The target is the dinitrogenase iron-molybdenum cofactor biosynthesis domain-containing protein from Lachnospiraceae, and the binder is a minibinder of 74 residues. All structures and outcomes here are computer estimates drawn from predicted interfaces; nothing has been measured in the lab.

Target sequence: MKKIAITVNNENDNIYWQFGHCPRFKVFEVNDENHIVSYGYLPAGDDQGGQKLEAMVQNDVSVIISEGMGPGVVDKIEEEGLSIDVYAGVKGKADDAIIKYLAGMLEDDLLTVH
Starting design: SVSMLDVIKEAAKVFGISELDAFNVVHAAKREFPNASPEQFLEAIRKIKKEGFPSGKDLEAAVQKLRATLAAMQ

Backbone model:
């Protein structure tokens, strides 16, 4: 089971412009056959970017998708050896992004560490 | 050109299901037909549209119909 978190605004599942200030995440659960088995929303509250990253770890998120991603978050992922892939520069609807990610159509972003 | 996203969106309309469910349907069929192009998938979905697909069918019925249509095109 893999969990993918996408930053979304409160009004419509459009991807939020920045990870550090996003109001919530749309979190997808995907099985080993790449089937979407469920999704839900995780409120982000007023937490700062570092606390949002800790919440991703505590919720077993392995992929983060957003439009904006601060360099500090990426650096922290690397420094702590976290098994989290980051896709930045992603715009549009969260549902389109998850489909593109699972279909291998989401552009390899400069922030993906491998 | 046609993308798999275009295929999935059309499948959602034709099968009367969400785009997320349509992804699962198309993905299941893609596993059996890994070499089928997006254009071939779209052709199959358009053939199903012309036949009509009964509303209220479950996702397994949609997968089986798409598989059968793709097989007939080979």
């Amino acid at each position: 089971m893999k969990k993918i978190a996408i930053t979304v605004n409160n009004e419509n599942d459009n991807i939020y412009w920045q990870f550090g200030h996003c109001p919530r995440f749309k979190v997808f659960e995907v099985n080993d056959e790449n089937h979407i088995v469920s999704y839900g929303y995780l409120p982000a509250g007023d937490d700062q970017g570092g606390q949002k990253l800790e919440a991703m770890v505590q919720n077993d998120v392995s992929v983060i998708i957003s439009e904006g991603m601060g360099p500090g978050v990426v650096d922290k992922i690397e420094e702590e050896g976290l098994s989290i892939d980051v896709y930045a520069g992603v715009k549009g609807k969260a549902d389109d992004a998850i489909i593109k990610y699972l279909a291998g159509m989401l552009e390899d972003d400069l922030l993906t560490v491998h | 050109s046609v993308s798999m996203l275009d295929v999935i969106k059309e499948a959602a309309k034709v099968f009367g299901i969400s785009e997320l469910d349509a992804f699962n349907v198309v993905h299941a069929a893609k596993r059996e037909f890994p070499n089928a192009s997006p254009e071939q998938f779209l052709e199959a979905i358009r053939k199903i549209k012309k036949e009509g697909f009964p509303s209220g069918k479950d996702l397994e019925a949609a997968v089986q119909k798409l598989r059968a249509t793709l097989a007939a095109m080979q």

The starting design meets the target with its first two helices. From helix 1, Leu5 touches the target's Met105, Ile8 touches Ile99, and Lys9 forms a salt bridge with Asp96. From helix 2, Leu20 lies against Phe28, Tyr39, Asp95 and Ile99, while Phe23 meets Ile36, Ile99 and Leu102. Further along, Asn24 touches His35 and Ile36 and hydrogen-bonds to the backbone of Ile36. His27 hydrogen-bonds to the backbone of Glu33 and touches Asn34, and Arg31 pairs with Glu33. One less comfortable neighbor is binder Glu19, whose negative charge sits close to Asp96.

Each round below is compared with the best design so far, which at first is this one.

Round 1: M4H

Q: Met4 is on helix 1, next to Leu5. What does histidine do there?

A: The substitution is expected to hurt badly, so the starting design stays in front. Met4 has no lasting contact with the target, whereas His4 reaches Met105. Meanwhile, binder Asn24 loses its contact with Ile36. The new contact evidently does not make up for the change, and the disturbance at Asn24 may be part of the reason.

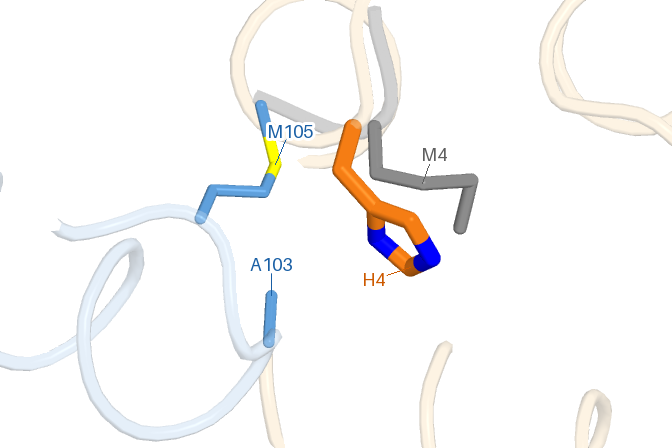
M4H, with the old side chain in gray, the new one in orange, and the target's Ala103 and Met105 in blue. Throughout, dashed lines are the polar contacts of just the one model drawn; the text counts only contacts that most of the models share.

Round 2: Q64K

Q: Gln64 is on helix 4, away from the listed contacts. Does a positive charge there matter?

A: Predicted binding hardly moves, and the substitution is not carried forward. Neither Gln64 nor Lys64 holds a contact with the target, which probably explains the lack of effect.

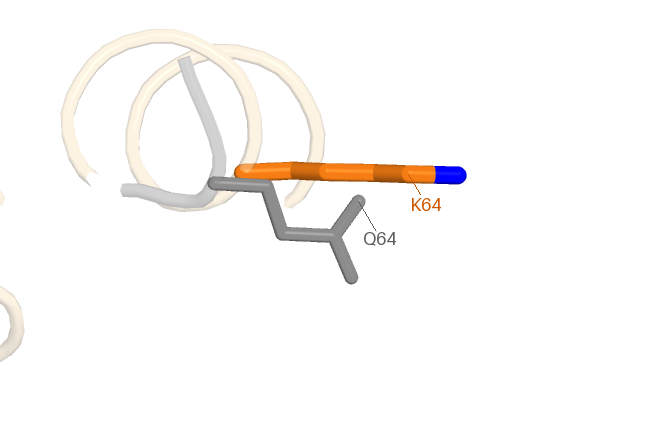
Q64K on helix 4, with no target residue close enough to be drawn.

Round 3: R31S

Q: Arg31, on helix 2, is swapped for a short, uncharged serine. How much does that cost?

A: Almost nothing, by prediction: the two designs come out about level, and Arg31 is kept. Arg31 has a salt bridge with the target's Glu33, and Ser31 makes no lasting contact. Binder His27 picks up a contact with His35, which may offset some of the loss.

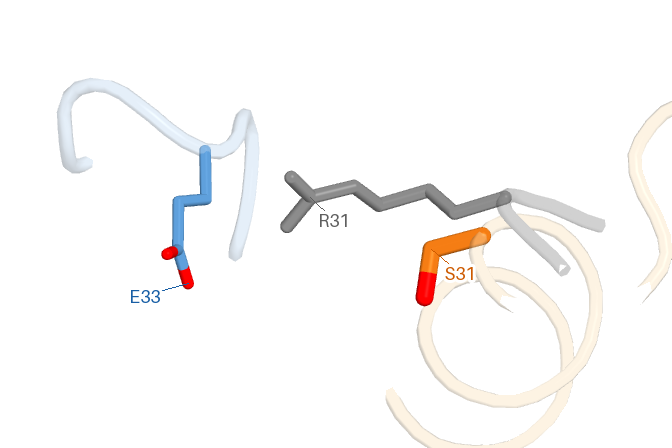
R31S beside the target's Glu33.

Round 4: K9R

Q: Lys9, on helix 1, becomes arginine, which is also positively charged. Is the swap neutral?

A: No, it is predicted to bind more weakly, and Lys9 stays. Both side chains form a salt bridge with the target's Asp96, so the contacts do not explain the drop.

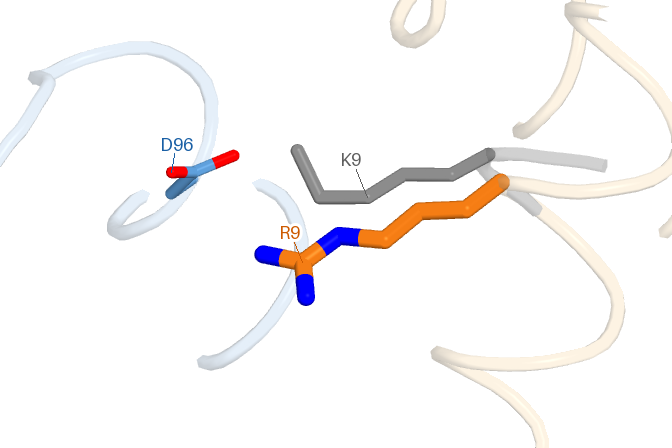
K9R beside the target's Asp96.

Round 5: K9L

Q: What if the same Lys9 becomes leucine, which is greasy and uncharged?

A: This substitution is expected to hurt a great deal, and it is dropped. The salt bridge to Asp96 disappears and Leu9 finds no lasting contact to replace it. Binder Arg31 also loses its salt bridge with Glu33. A likely reason is that a greasy side chain has little to gain beside a charged aspartate.

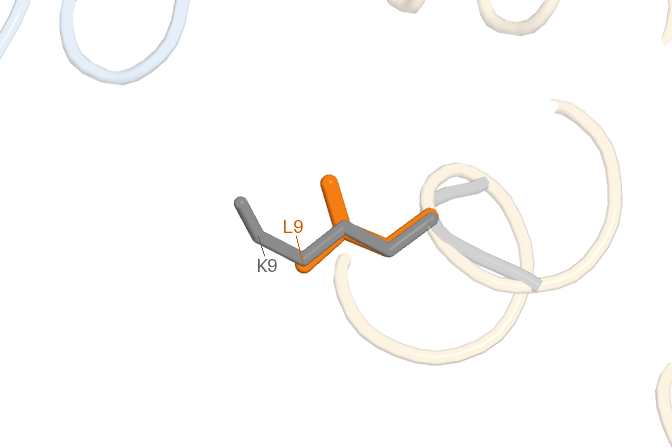
K9L, with the old binder laid onto the new pose and no target residue close enough to be drawn.

Round 6: L20E

Q: Leu20 is on helix 2, facing the target. Can glutamate take its place?

A: The prediction is much weaker binding, and Leu20 remains. Leu20 touches Phe28, Tyr39, Asp95 and Ile99. With Glu20, the model no longer settles on a trustworthy placement of the binder, so new contacts cannot be read. Putting a negative charge among greasy residues and near Asp95 is a plausible cause.

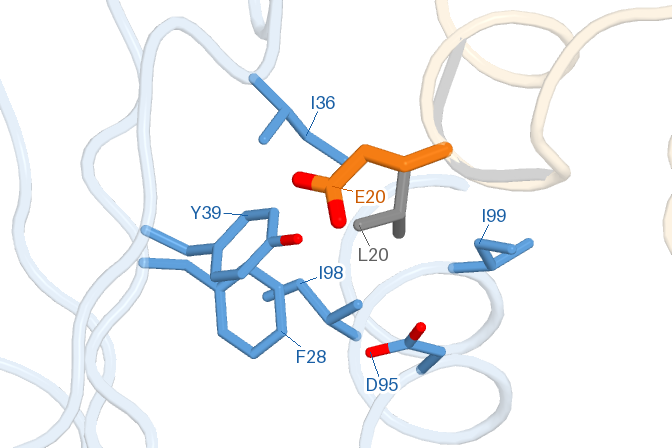
L20E laid onto the earlier design's pose, near the target's Phe28, Tyr39, Asp95 and Ile99.

Round 7: F23Y

Q: Phe23, on helix 2, becomes tyrosine, which is the same ring with a hydroxyl added. Does the extra polar group pay its way?

A: Yes, F23Y is predicted to bind more tightly, and it becomes the best design so far. Tyr23 keeps the contacts with Ile36, Ile99 and Leu102 and adds a hydrogen bond to the backbone of the target's Asn34. That extra bond, gained without giving up the greasy contacts, probably accounts for the improvement.

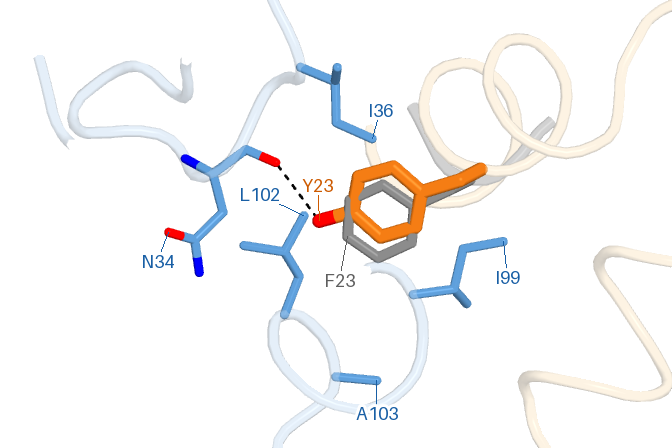
F23Y among the target's Asn34, Ile36, Ile99 and Leu102.

Round 8: N24S

Q: Asn24 is the next residue along helix 2. Is the smaller, still polar serine enough?

A: The substitution is expected to hurt severely, so Asn24 is kept. Asn24 touches His35 and Ile36 and hydrogen-bonds to the backbone of Ile36. With Ser24, the predicted complex loses any dependable arrangement. Serine may simply be too short to do the same job.

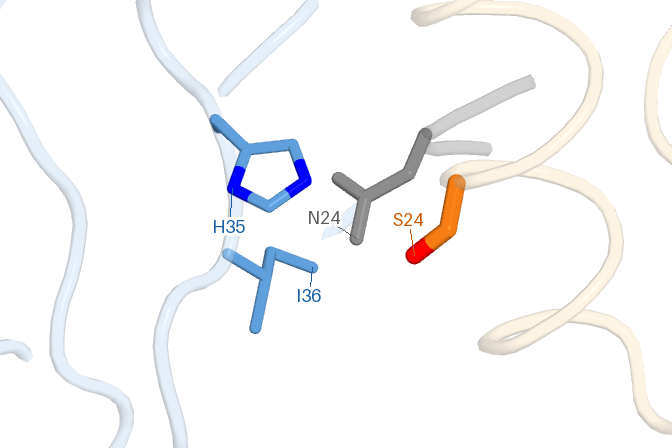
N24S beside the target's His35 and Ile36.

Round 9: Y23R

Q: Tyr23 is now in place. Could a long, charged arginine serve instead?

A: Predicted binding falls sharply, and Tyr23 stays. Arg23 still hydrogen-bonds to the backbone of Asn34 and still touches Ile99 and Leu102, but its contact with Ile36 is gone. The hydrogen bond alone is evidently not enough; a charged chain is probably a poor substitute for an aromatic ring among greasy residues.

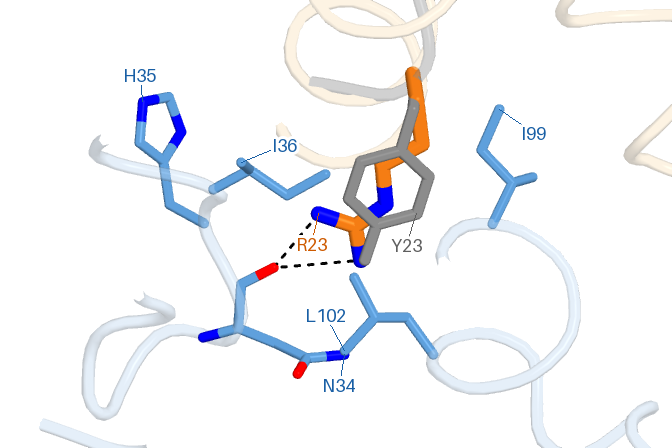
Y23R near the target's Asn34, Ile36, Ile99 and Leu102.

Round 10: H27N

Q: His27, one turn beyond Tyr23 on helix 2, becomes the smaller asparagine. What follows?

A: H27N is expected to help, and it joins F23Y in the best design so far. Asn27 keeps the hydrogen bond to the backbone of Glu33 but gives up the contact with Asn34. The key polar contact survives the trim, yet nothing in the contacts shows why the result is better rather than equal.

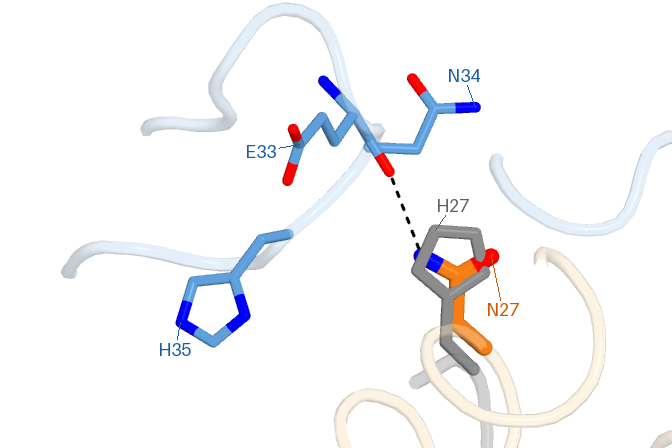
H27N near the target's Glu33, Asn34 and His35.

Round 11: Y23S

Q: What remains if Tyr23 is cut down to serine?

A: Very little: the design is predicted to bind far more weakly, and the substitution is rejected. Ser23 has only a faint contact with Ile99, having lost Ile36, Leu102 and the hydrogen bond to Asn34's backbone. Binder Asn27 also loses its hydrogen bond to Glu33. Serine's small size is the likely cause.

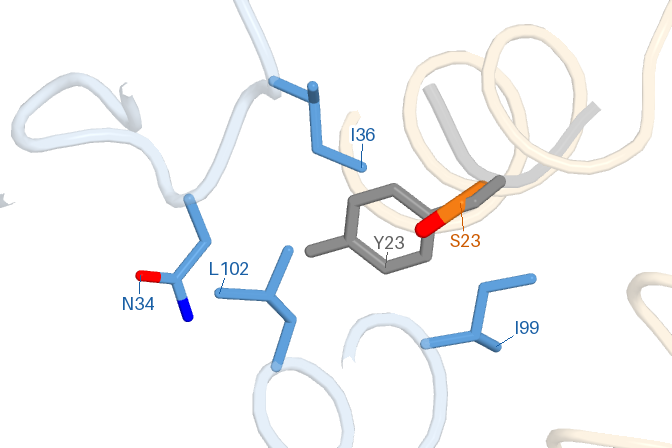
Y23S near the target's Asn34, Ile36, Ile99 and Leu102.

Round 12: L5K

Q: Leu5 is on helix 1. Can lysine replace it?

A: The substitution is expected to do serious harm, and Leu5 stays. In the best design so far, Leu5 touches Ile99, Lys100 and Met105. Lys5 makes only weak contact with Asp96, Ile99 and Ala103, although binder Tyr23 gains a contact with Asn34. A positive charge likely fits badly on a greasy patch that also has Lys100 nearby.

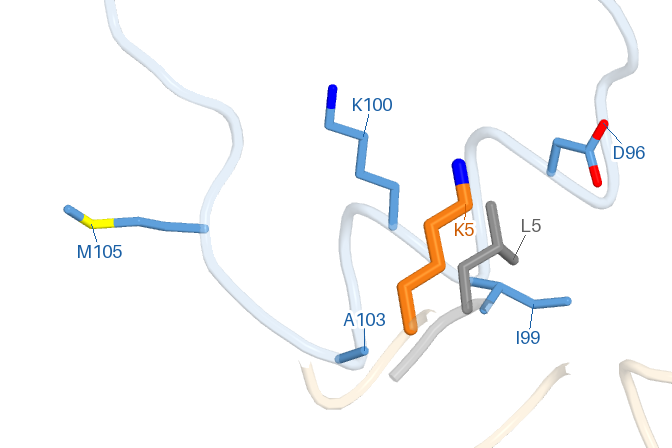
L5K near the target's Asp96, Ile99, Lys100 and Met105.

Round 13: K9H

Q: Lys9 returns, this time changed to histidine. Does it matter?

A: Hardly, according to the prediction; the two designs rank about equal, and Lys9 is retained. Lys9 has a salt bridge with Asp96 but also sits near the target's Lys93, a like charge. His9 holds no lasting contact with either. Losing an attraction and a repulsion together may roughly balance out.

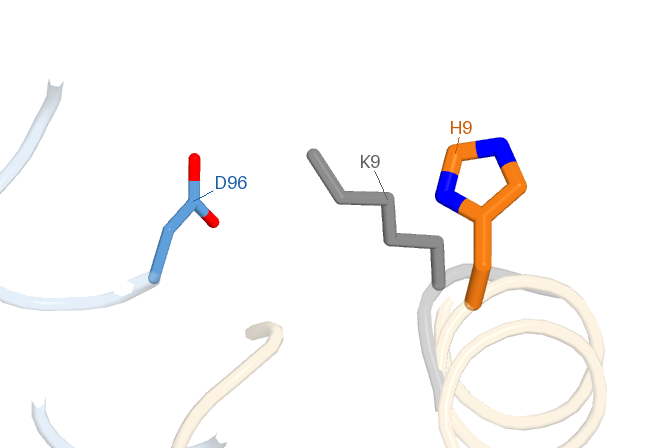
K9H beside the target's Asp96.

Round 14: N24M

Q: Asn24 is tested again, now as methionine, which is longer and greasy. Does it suit the spot?

A: It is predicted to bind much more weakly, and Asn24 remains. The contacts with His35 and Ile36 and the hydrogen bond to Ile36's backbone can no longer be relied on, because the modelled complex has no clear pose. Methionine has no amide with which to replace that hydrogen bond.

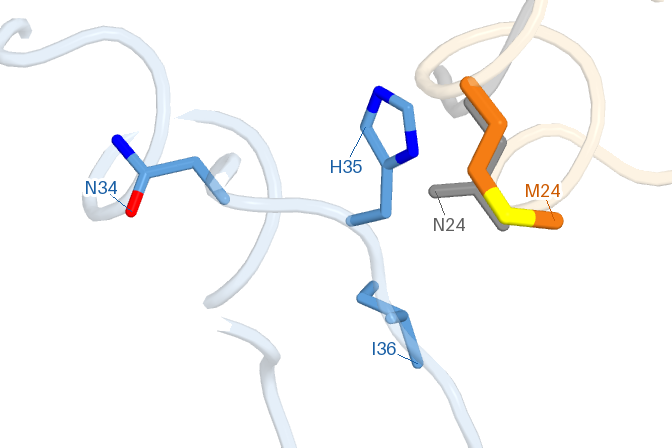
N24M near the target's Asn34, His35 and Ile36.

Round 15: N24Q

Q: Glutamine has the same amide as Asn24 on a slightly longer chain. Is that close enough?

A: Apparently not: a large loss in binding is predicted, and the substitution goes no further. Again the model cannot place the binder with confidence. Since the chemical group is unchanged, the extra length is the probable problem.

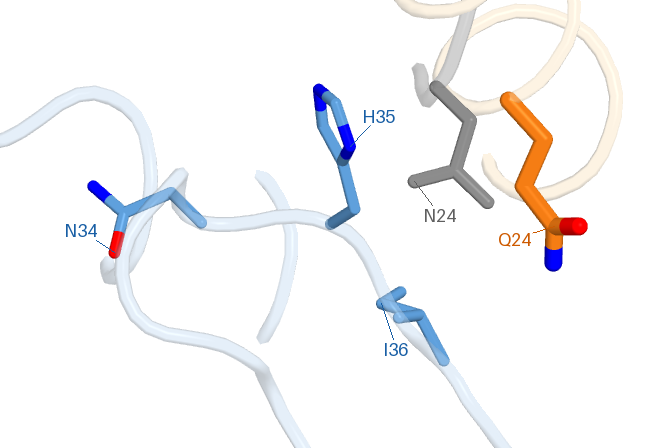
N24Q near the target's Asn34, His35 and Ile36.

Round 16: L20Y

Q: Leu20 becomes tyrosine, which is bulkier and aromatic. Can the site take it?

A: The substitution is expected to hurt badly, leaving Leu20 in place. Leu20's contacts with Phe28, Tyr39, Asp95 and Ile99 give way to an unsettled prediction. Tyrosine's extra bulk may be more than this spot allows.

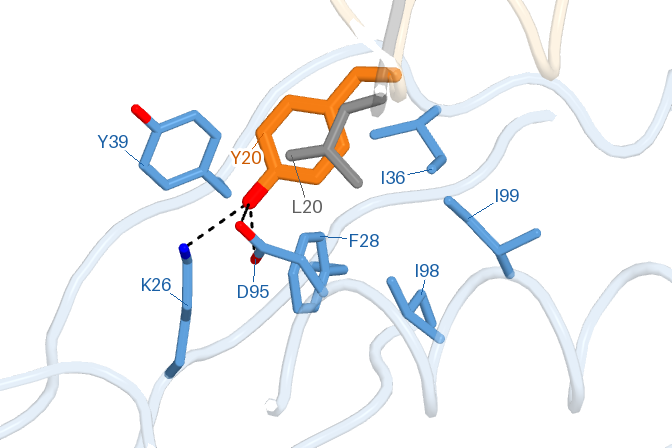
L20Y near the target's Phe28, Tyr39, Asp95 and Ile99.

Round 17: N24Y

Q: Tyrosine works at position 23. Does it also work next door, in place of Asn24?

A: No, much weaker binding is predicted, and Asn24 is kept. The model offers no reliable pose, so the contacts with His35 and Ile36 cannot be counted on. A large ring is probably too big where the compact asparagine sits.

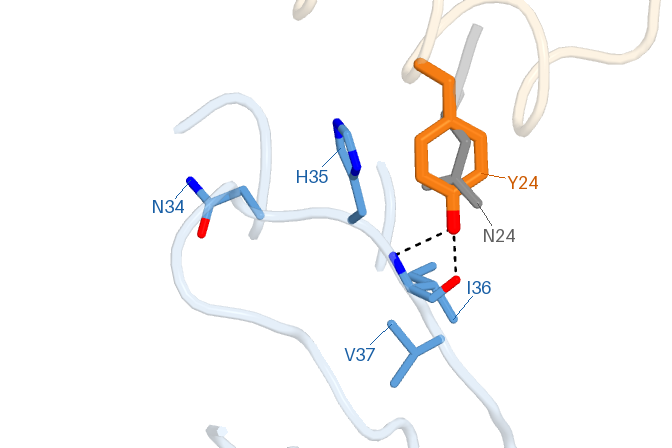
N24Y near the target's Asn34, His35 and Ile36.

Round 18: N24D

Q: Aspartate is almost the same size as Asn24 but carries a negative charge. Is shape enough?

A: The prediction says no, by a wide margin, and the substitution is not adopted. Here too, the binder's position becomes uncertain. With size nearly unchanged, the likely culprit is the swap of a neutral amide for a charged group.

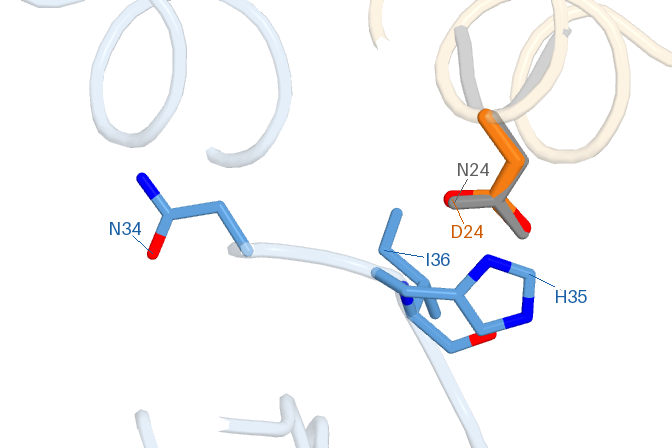
N24D laid onto the earlier design's pose, near the target's Asn34, His35 and Ile36.

What the best design looks like

The overall best is the starting design with F23Y + H27N, and it is predicted to bind far more tightly than the start.

Final design: SVSMLDVIKEAAKVFGISELDAYNVVNAAKREFPNASPEQFLEAIRKIKKEGFPSGKDLEAAVQKLRATLAAMQ

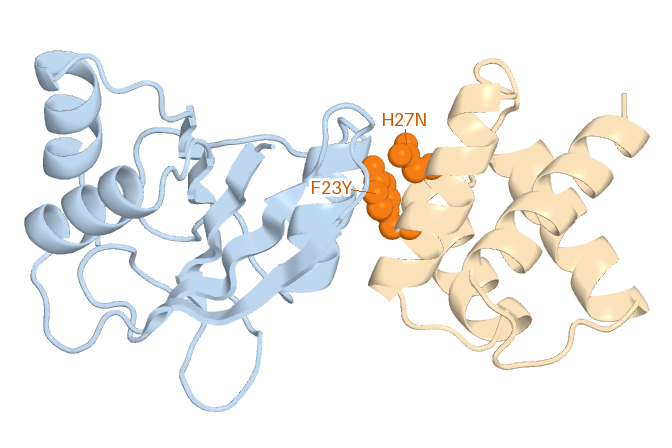
The whole final complex, with the target in pale blue, the binder in pale orange, and the side chains that differ from the start as orange spheres.

What this target wants from a binder

The predictions favor a greasy core flanked by precise polar contacts. At position 20, keep leucine against Phe28, Tyr39 and Ile99; both a charged and a bulkier aromatic replacement are expected to hurt badly. At position 5, leucine suits the patch around Ile99 and Met105, and lysine does not.

Position 23 needs an aromatic ring to fill the space by Ile36, Ile99 and Leu102. Tyrosine is favored over phenylalanine, probably because it also reaches the backbone of Asn34. Arginine and serine both fare far worse.

Position 24 is the strictest. Asparagine is favored over shorter, longer, greasy, aromatic and charged alternatives, which suggests that both its size and its neutral amide matter.

At position 27, asparagine is favored over histidine, though this was tested only with Tyr23 present, and the reason is unclear.

The charged rim is more forgiving, but not free of risk. Position 9 accepts lysine or histidine about equally, while arginine is weaker and leucine much weaker. At position 31, losing the salt bridge to Glu33 costs little, at least in the starting design. Avoid placing charge in the greasy core, and do not assume that a new contact means a better binder: His4 gains one and is still predicted to do far worse.